Scientist: The target is a signal transducing protein from Reichenbachiella: MKPLTPFRTYRDPLEAEALMEILQNHNVTFERAFEKSGDLDDYVGSNPFDSDIVIKIAKSDFSKVDALLKESSD

The starting nanobody, numbered sequentially along its chain, is: QVQLVETGGGLVQPGGSLRLSCTASGYTISSGMMNWVRQAPGKGLEWLSGILVRFDMLYYVDSVKGRFTISRDNAKNTLYLQMNSLQPDDTAVYFCARAIRGYDYYLEFDYWGQGTQVTVSS

Predicted complex (target, then binder):
């Protein structure tokens, strides 16, 4: 199995969803990892954004995915 | 039209359990983020839990993590919140809400249910 390498990081889960849909639809293998993004003290309306979502893909797929993202921009 | 209808609220004693349901109509729960939000008397809205449906990514505010479990049943087009170890501070109206677009540091909710009352008292 090729090692999966950080490609994009998102705080917003819905932005991460947009990338992951592209990867899934084009059969690109990926993983996701979660990292704390900092201490957000507002307990109403901020907690889904408490962690960064790191999307990892094989380095050999970076150029392909970059191209797919440019086609779907906006 | 999209409608979300919550059920399962009621009166429970401290330490008790309750399961809330949110049934969607007018669309199939297949993408975006479905969420549980509550409002205690005299307080603002508090986001509790969410699920990024397509990728099964689950989120919980720290105060409910380990006590509350979000889940869904695709066949019934229904979101659930299993609430265990309930305490008086959990007394609130509980809403389900759909977010299909976010901004930095908060979600934009486009549809809300009517809410269901949960009361935790002796």

Colleague: All structures and binding effects here are model predictions, so experiments might show something different.

Scientist: How does M33I, in the binder's CDR1, change binding?

Colleague: It erodes predicted binding. Methionine rests against target P48, whereas the isoleucine candidate cannot be placed reliably. A shorter, branched side chain may fit that spot less well.

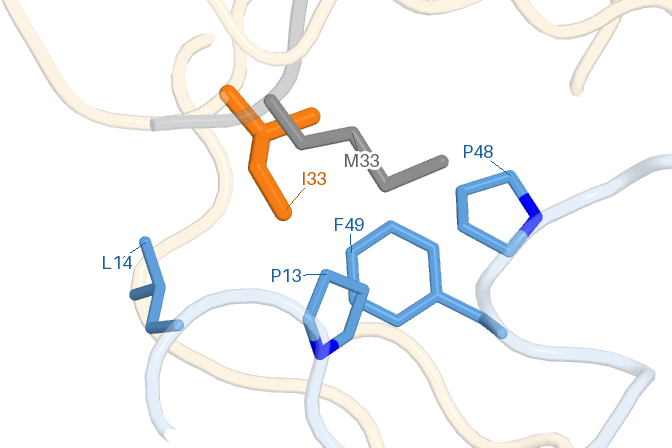
M33I, with the old side chain gray, the new one orange, and target P13, L14, P48 and F49 blue. Only one of the repeated predictions is pictured each time, with dashes for its possible hydrogen bonds; some don't hold up in repeat predictions, and the text doesn't count them.

Scientist: Which way does R101W, in CDR3, shift affinity?

Colleague: Sharply downward, by prediction. Arginine only grazes target L14, yet with tryptophan no convincing complex forms. The rigid double ring may need more room than is available.

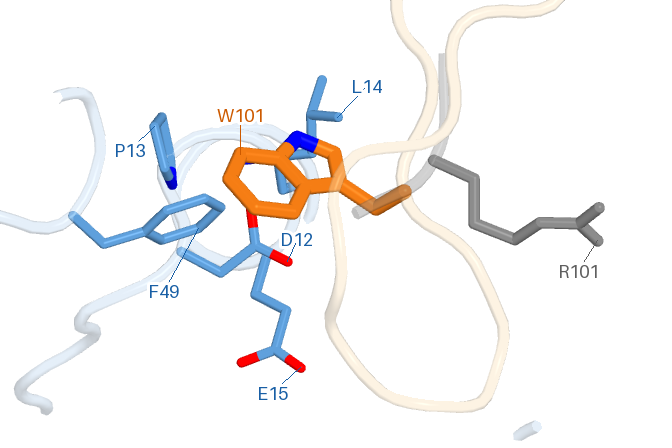
R101W overlaid on the earlier pose, near target D12, P13, L14, E15 and F49.

Scientist: True or false: Y103H, also in CDR3, changes binding very little.

Colleague: True, as modelled. Tyrosine has no stable target contact, and histidine merely brushes target D12. Binder F55 and Y105 lose their packing against target Q24 and R11, respectively, at little apparent cost. The starting design remains the current lead.

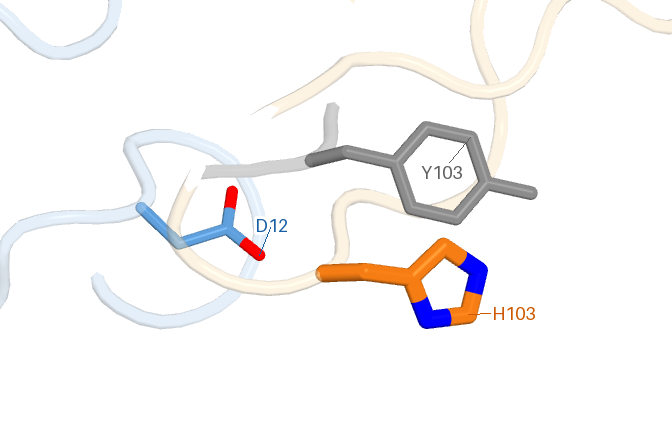
Y103H beside target D12.

Scientist: If we introduce D56R in CDR2, should the binder improve?

Colleague: Yes, improvement is expected. Aspartate has no lasting partner, while arginine forms a salt bridge with target D42. That stretch of the target is acidic, so trading a negative charge for a positive one plausibly suits it. This candidate becomes the current lead.

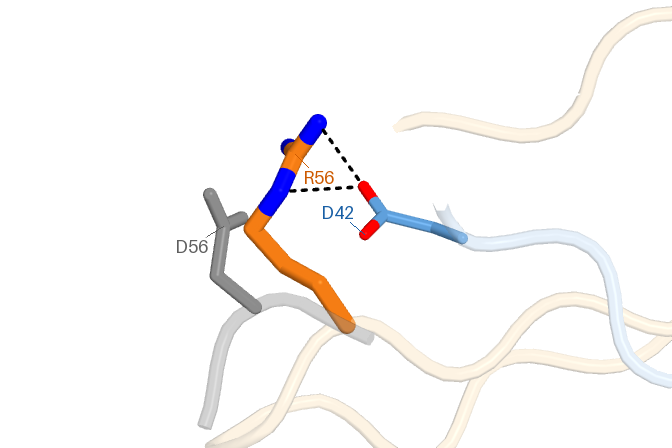
D56R beside target D42.

Scientist: What does G32R+Y59N, spanning CDR1 and CDR2, do to binding?

Colleague: It severely weakens predicted binding, leaving no dependable pose. In the current lead, the glycine backbone hydrogen-bonds to target E17, and the tyrosine lies against target P13, V44, G45, N47 and P48. Arginine may crowd the first site, and asparagine removes the ring from the second, but their effects cannot be separated.

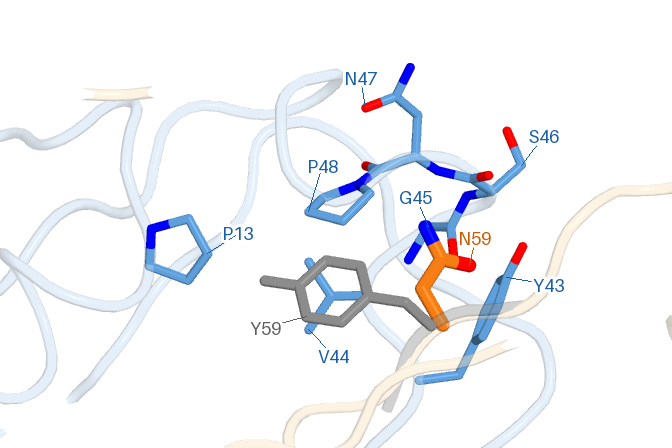
Y59N overlaid on the earlier pose, with target P13 and Y43 through P48.

Scientist: Where does affinity go with L58I, in CDR2?

Colleague: It is predicted to drop. Leucine touches target D42, and its backbone pairs with those of target D42 and V44. Isoleucine bonds to the backbone of target G45 instead. Branching next to the main chain may disturb this particular pairing.

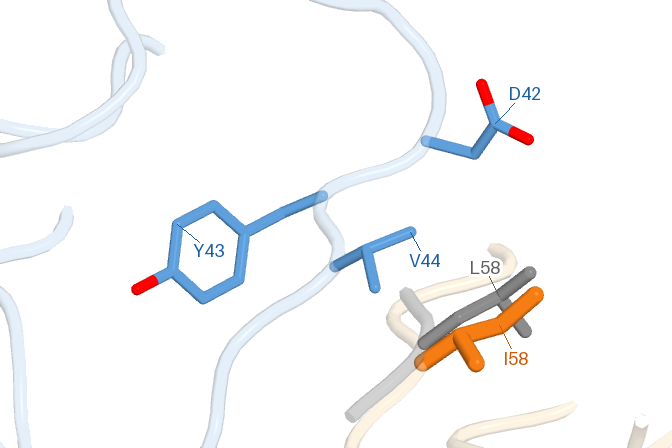
L58I alongside target D42, Y43 and V44.

Scientist: True or false: G32Y+G102E, in CDR1 and CDR3, makes little difference.

Colleague: False; modelled binding deteriorates greatly, and the binder's placement becomes uncertain. Binder G32 bonds to target E17, while binder G102 skims target D12, L14 and F49. Either site may lack room for a large side chain, and glutamate could also repel target D12.

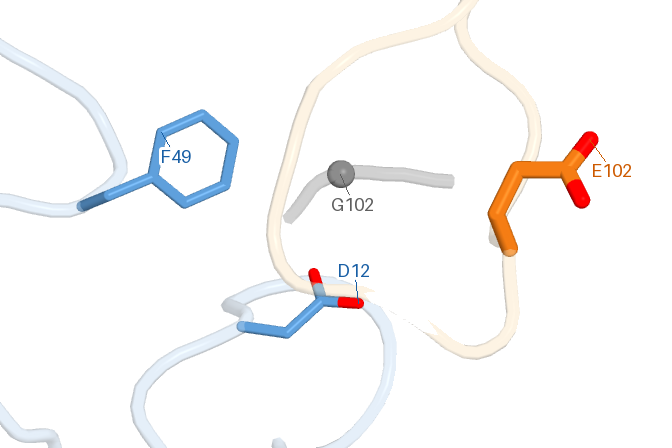
G102E overlaid on the earlier pose, near target D12 and F49.

Scientist: Should we expect an improvement from R54K+F55S, in CDR2?

Colleague: No, expect a steep decline, with no trustworthy pose. Binder R54 forms a salt bridge with target E21 and hydrogen bonds with Q24 and N25. Binder F55 nestles among target E17, M20, E21, Q24 and F30, with a backbone hydrogen bond to target R32. Lysine keeps the charge but offers fewer hydrogen bonds, and serine cannot replace a ring; either could matter.

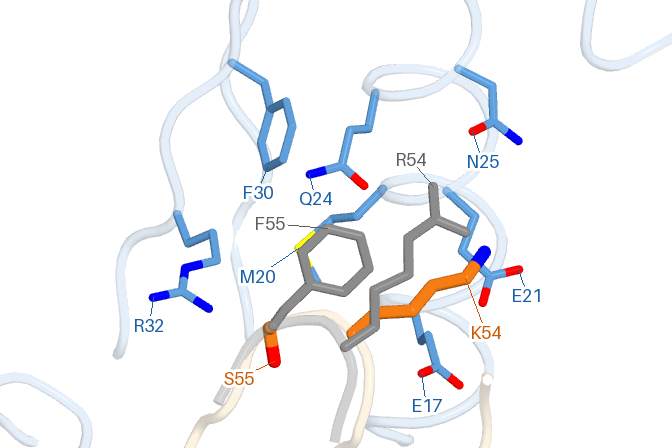
R54K+F55S overlaid on the earlier pose, with target E17, M20, E21, Q24, N25, F30 and R32.

Scientist: Briefly, how does Y106H in CDR3 affect binding?

Colleague: It boosts predicted binding and joins D56R in the current lead. Both rings only graze target F49, so local contacts don't explain the gain. Binder K65, in the framework, newly meets target L40, though the connection is unclear.

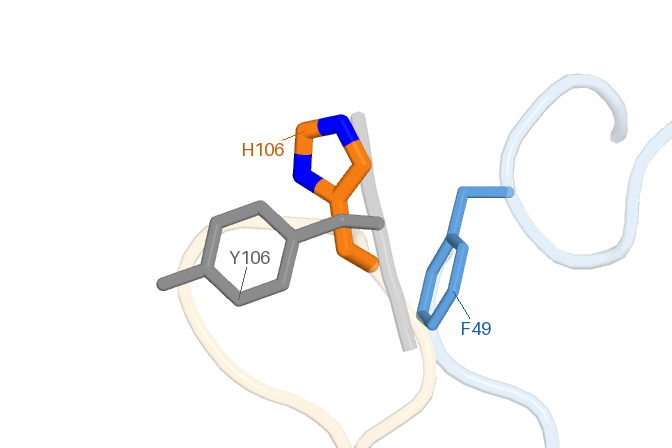
Y106H beside target F49.

Scientist: In which direction does L52I+R54K, in CDR2, move affinity?

Colleague: Far downward, in the prediction. Isoleucine keeps leucine's contacts with target P13, L14 and E17. Lysine still reaches target E21 and Q24, but loses the salt bridge and the hydrogen bond to N25. Binder L58 also shifts its backbone pairing from target D42 and V44 to Y43. The lost polar bonds are a plausible cause, although neither mutation appears alone.

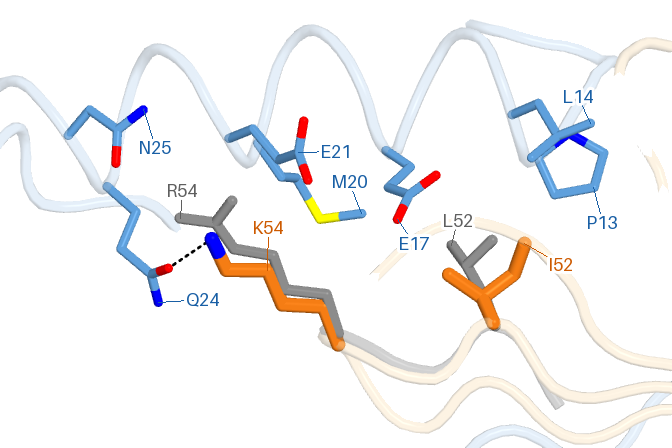
L52I+R54K with target P13, L14, E17, E21, Q24 and N25.

Scientist: True or false: L58I changes little now that the current lead carries Y106H.

Colleague: False; computed binding deteriorates sharply. The residue's backbone partners switch from target D42 and V44 to Y43 and G45, and binder M57 and Y59 both lose touch with target V44. Again, isoleucine seems to push this pairing out of register.

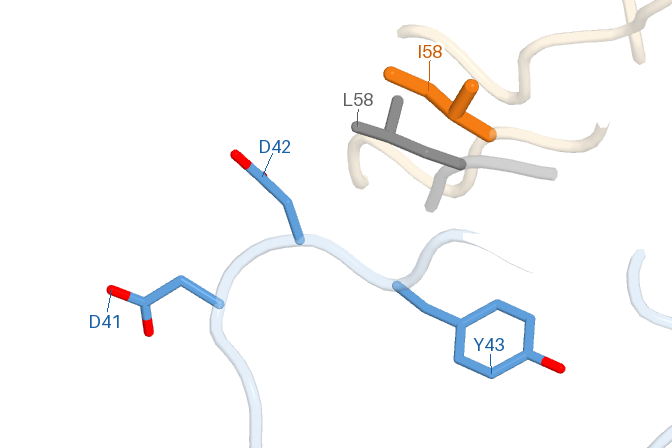
L58I alongside target D41, D42 and Y43.

Scientist: Would L52F, in CDR2, improve the binder?

Colleague: No, expect a decline. Phenylalanine meets the same target residues as leucine: P13, L14 and E17. Binder R56 and M57 gain some packing, while binder K65 loses target L40. The extra bulk finds no new partner, but these contacts don't clearly explain the drop.

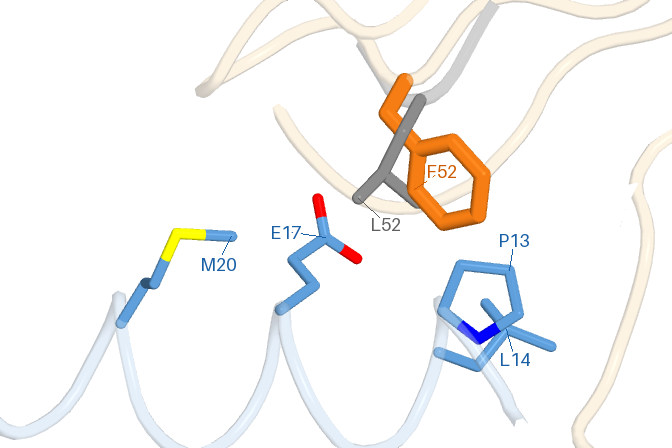
L52F with target P13, L14, E17 and M20.

Scientist: How does binding respond to M33F+F55G, in CDR1 and CDR2?

Colleague: It is predicted to suffer badly, and no reliable complex emerges. Glycine strips away the ring lying against the target helix around M20, while phenylalanine adds rigid bulk where methionine meets target P13 and P48. Either mutation, or both, could be responsible.

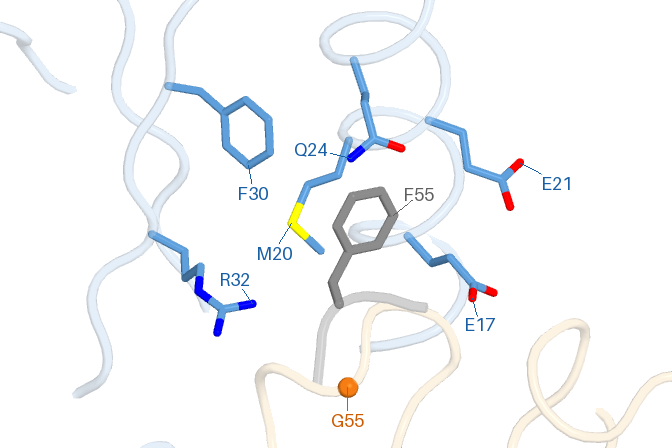
F55G overlaid on the earlier pose, with target E17, M20, E21, Q24, F30 and R32.

Scientist: Does G32Y+A99V, in CDR1 and CDR3, send affinity up or down?

Colleague: Steeply down, as modelled, with the pose unresolved. The glycine backbone bonds to target E17, and the alanine lightly touches target L14. Enlarging these small residues may hold the binder off that helix.

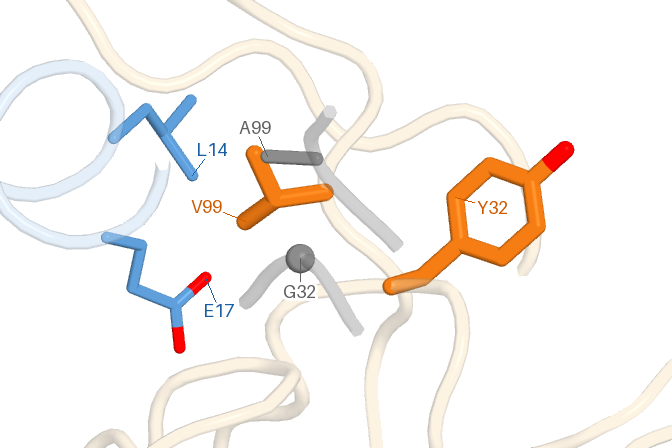
G32Y+A99V near target L14 and E17.

Scientist: True or false: S31T+Y59F, in CDR1 and CDR2, leaves binding much the same.

Colleague: False; predicted binding improves, and both mutations enter the current lead. Threonine, like serine, scarcely meets target E17 and E21. Without its hydroxyl, the ring at binder position 59 keeps target P13 and P48 but exchanges V44, G45 and N47 for F34 and S51. Better hydrophobic packing may outweigh losing binder R56's salt bridge and binder L58's bond to target V44, though neither mutation can take sole credit.

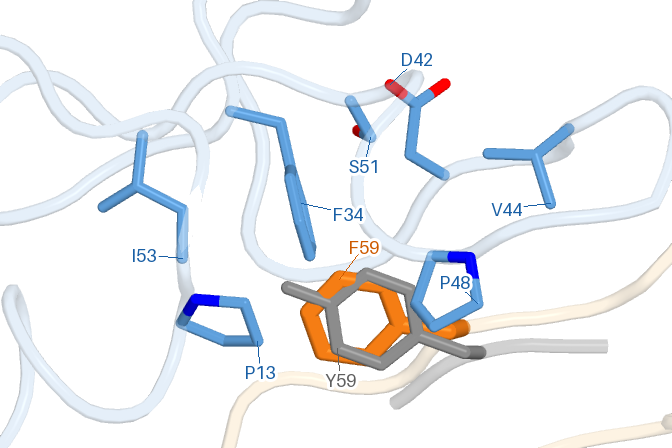
Y59F with target P13, F34, D42, V44, P48, S51 and I53.

Scientist: If we add G102S in CDR3, should we expect a gain?

Colleague: No, a decline is predicted. Glycine barely reaches target D12, L14 and F49, whereas serine hydrogen-bonds to D12 and presses against F49. Those added contacts don't explain the loss; perhaps the loop prefers a shape that glycine adopts more easily.

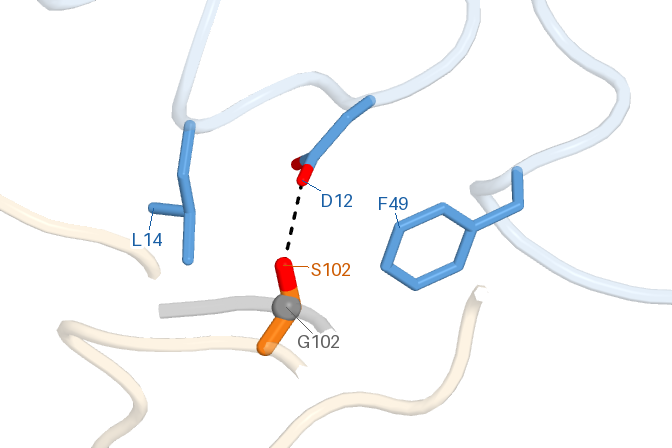
G102S near target D12, L14 and F49.

Scientist: What effect does L58I+Y105S, in CDR2 and CDR3, have on binding?

Colleague: It leaves predicted binding about as is, so the current lead stays. Binder L58 now pairs with the backbones of target L40 and D42. Isoleucine preserves that arrangement, which may be why it is tolerated here, though packing against target D41 goes. Serine gives up tyrosine's contact with target R11, keeps F49 and adds a backbone hydrogen bond to N47, so the mutations could also offset each other.

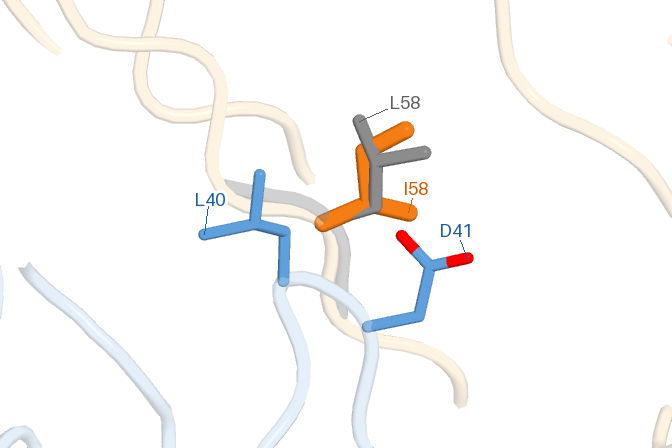
L58I alongside target L40 and D41.

Scientist: Which design is best overall?

Colleague: The one carrying S31T+D56R+Y59F+Y106H. It is predicted to bind far better than the start, with a confidently modelled interface: QVQLVETGGGLVQPGGSLRLSCTASGYTISTGMMNWVRQAPGKGLEWLSGILVRFRMLFYVDSVKGRFTISRDNAKNTLYLQMNSLQPDDTAVYFCARAIRGYDYHLEFDYWGQGTQVTVSS

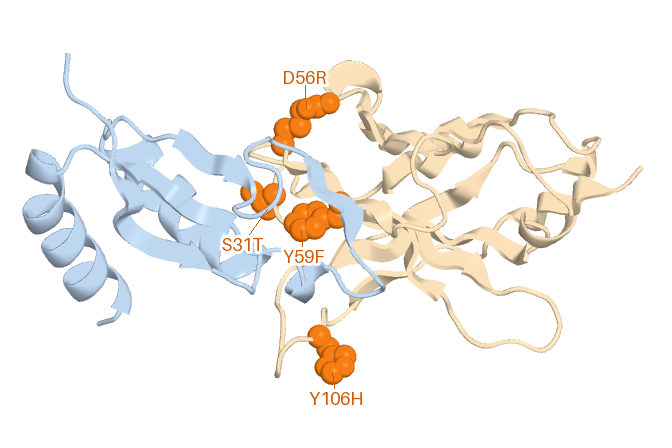
The final complex, with the target pale blue, the binder pale orange, and the side chains from S31T+D56R+Y59F+Y106H as orange spheres.

Scientist: What does this target want from a binder?

Colleague: The predictions favor an interface centered on CDR2. Against the target helix, that means leucine at binder position 52, arginine at 54 for charge and hydrogen bonds, and an aromatic ring at 55. Hydrophobic binder M57 and F59 cover target F34, while binder M33, W47, F59 and L107 surround target P48. Binder L58, Y60 and D62 pair through their backbones with the target's L40 to V44 stretch. Arginine is favored over aspartate at binder position 56, although its salt bridge does not persist, and histidine over tyrosine at 106, for unclear reasons.

On the binder, the predictions argue against isoleucine at 33, phenylalanine at 52, tryptophan at 101 and even a small side chain at 102. Isoleucine at 58 is at best tolerated. Enlarging G32 or replacing R54 or F55 also looks unfavorable, though that evidence comes only from paired mutations.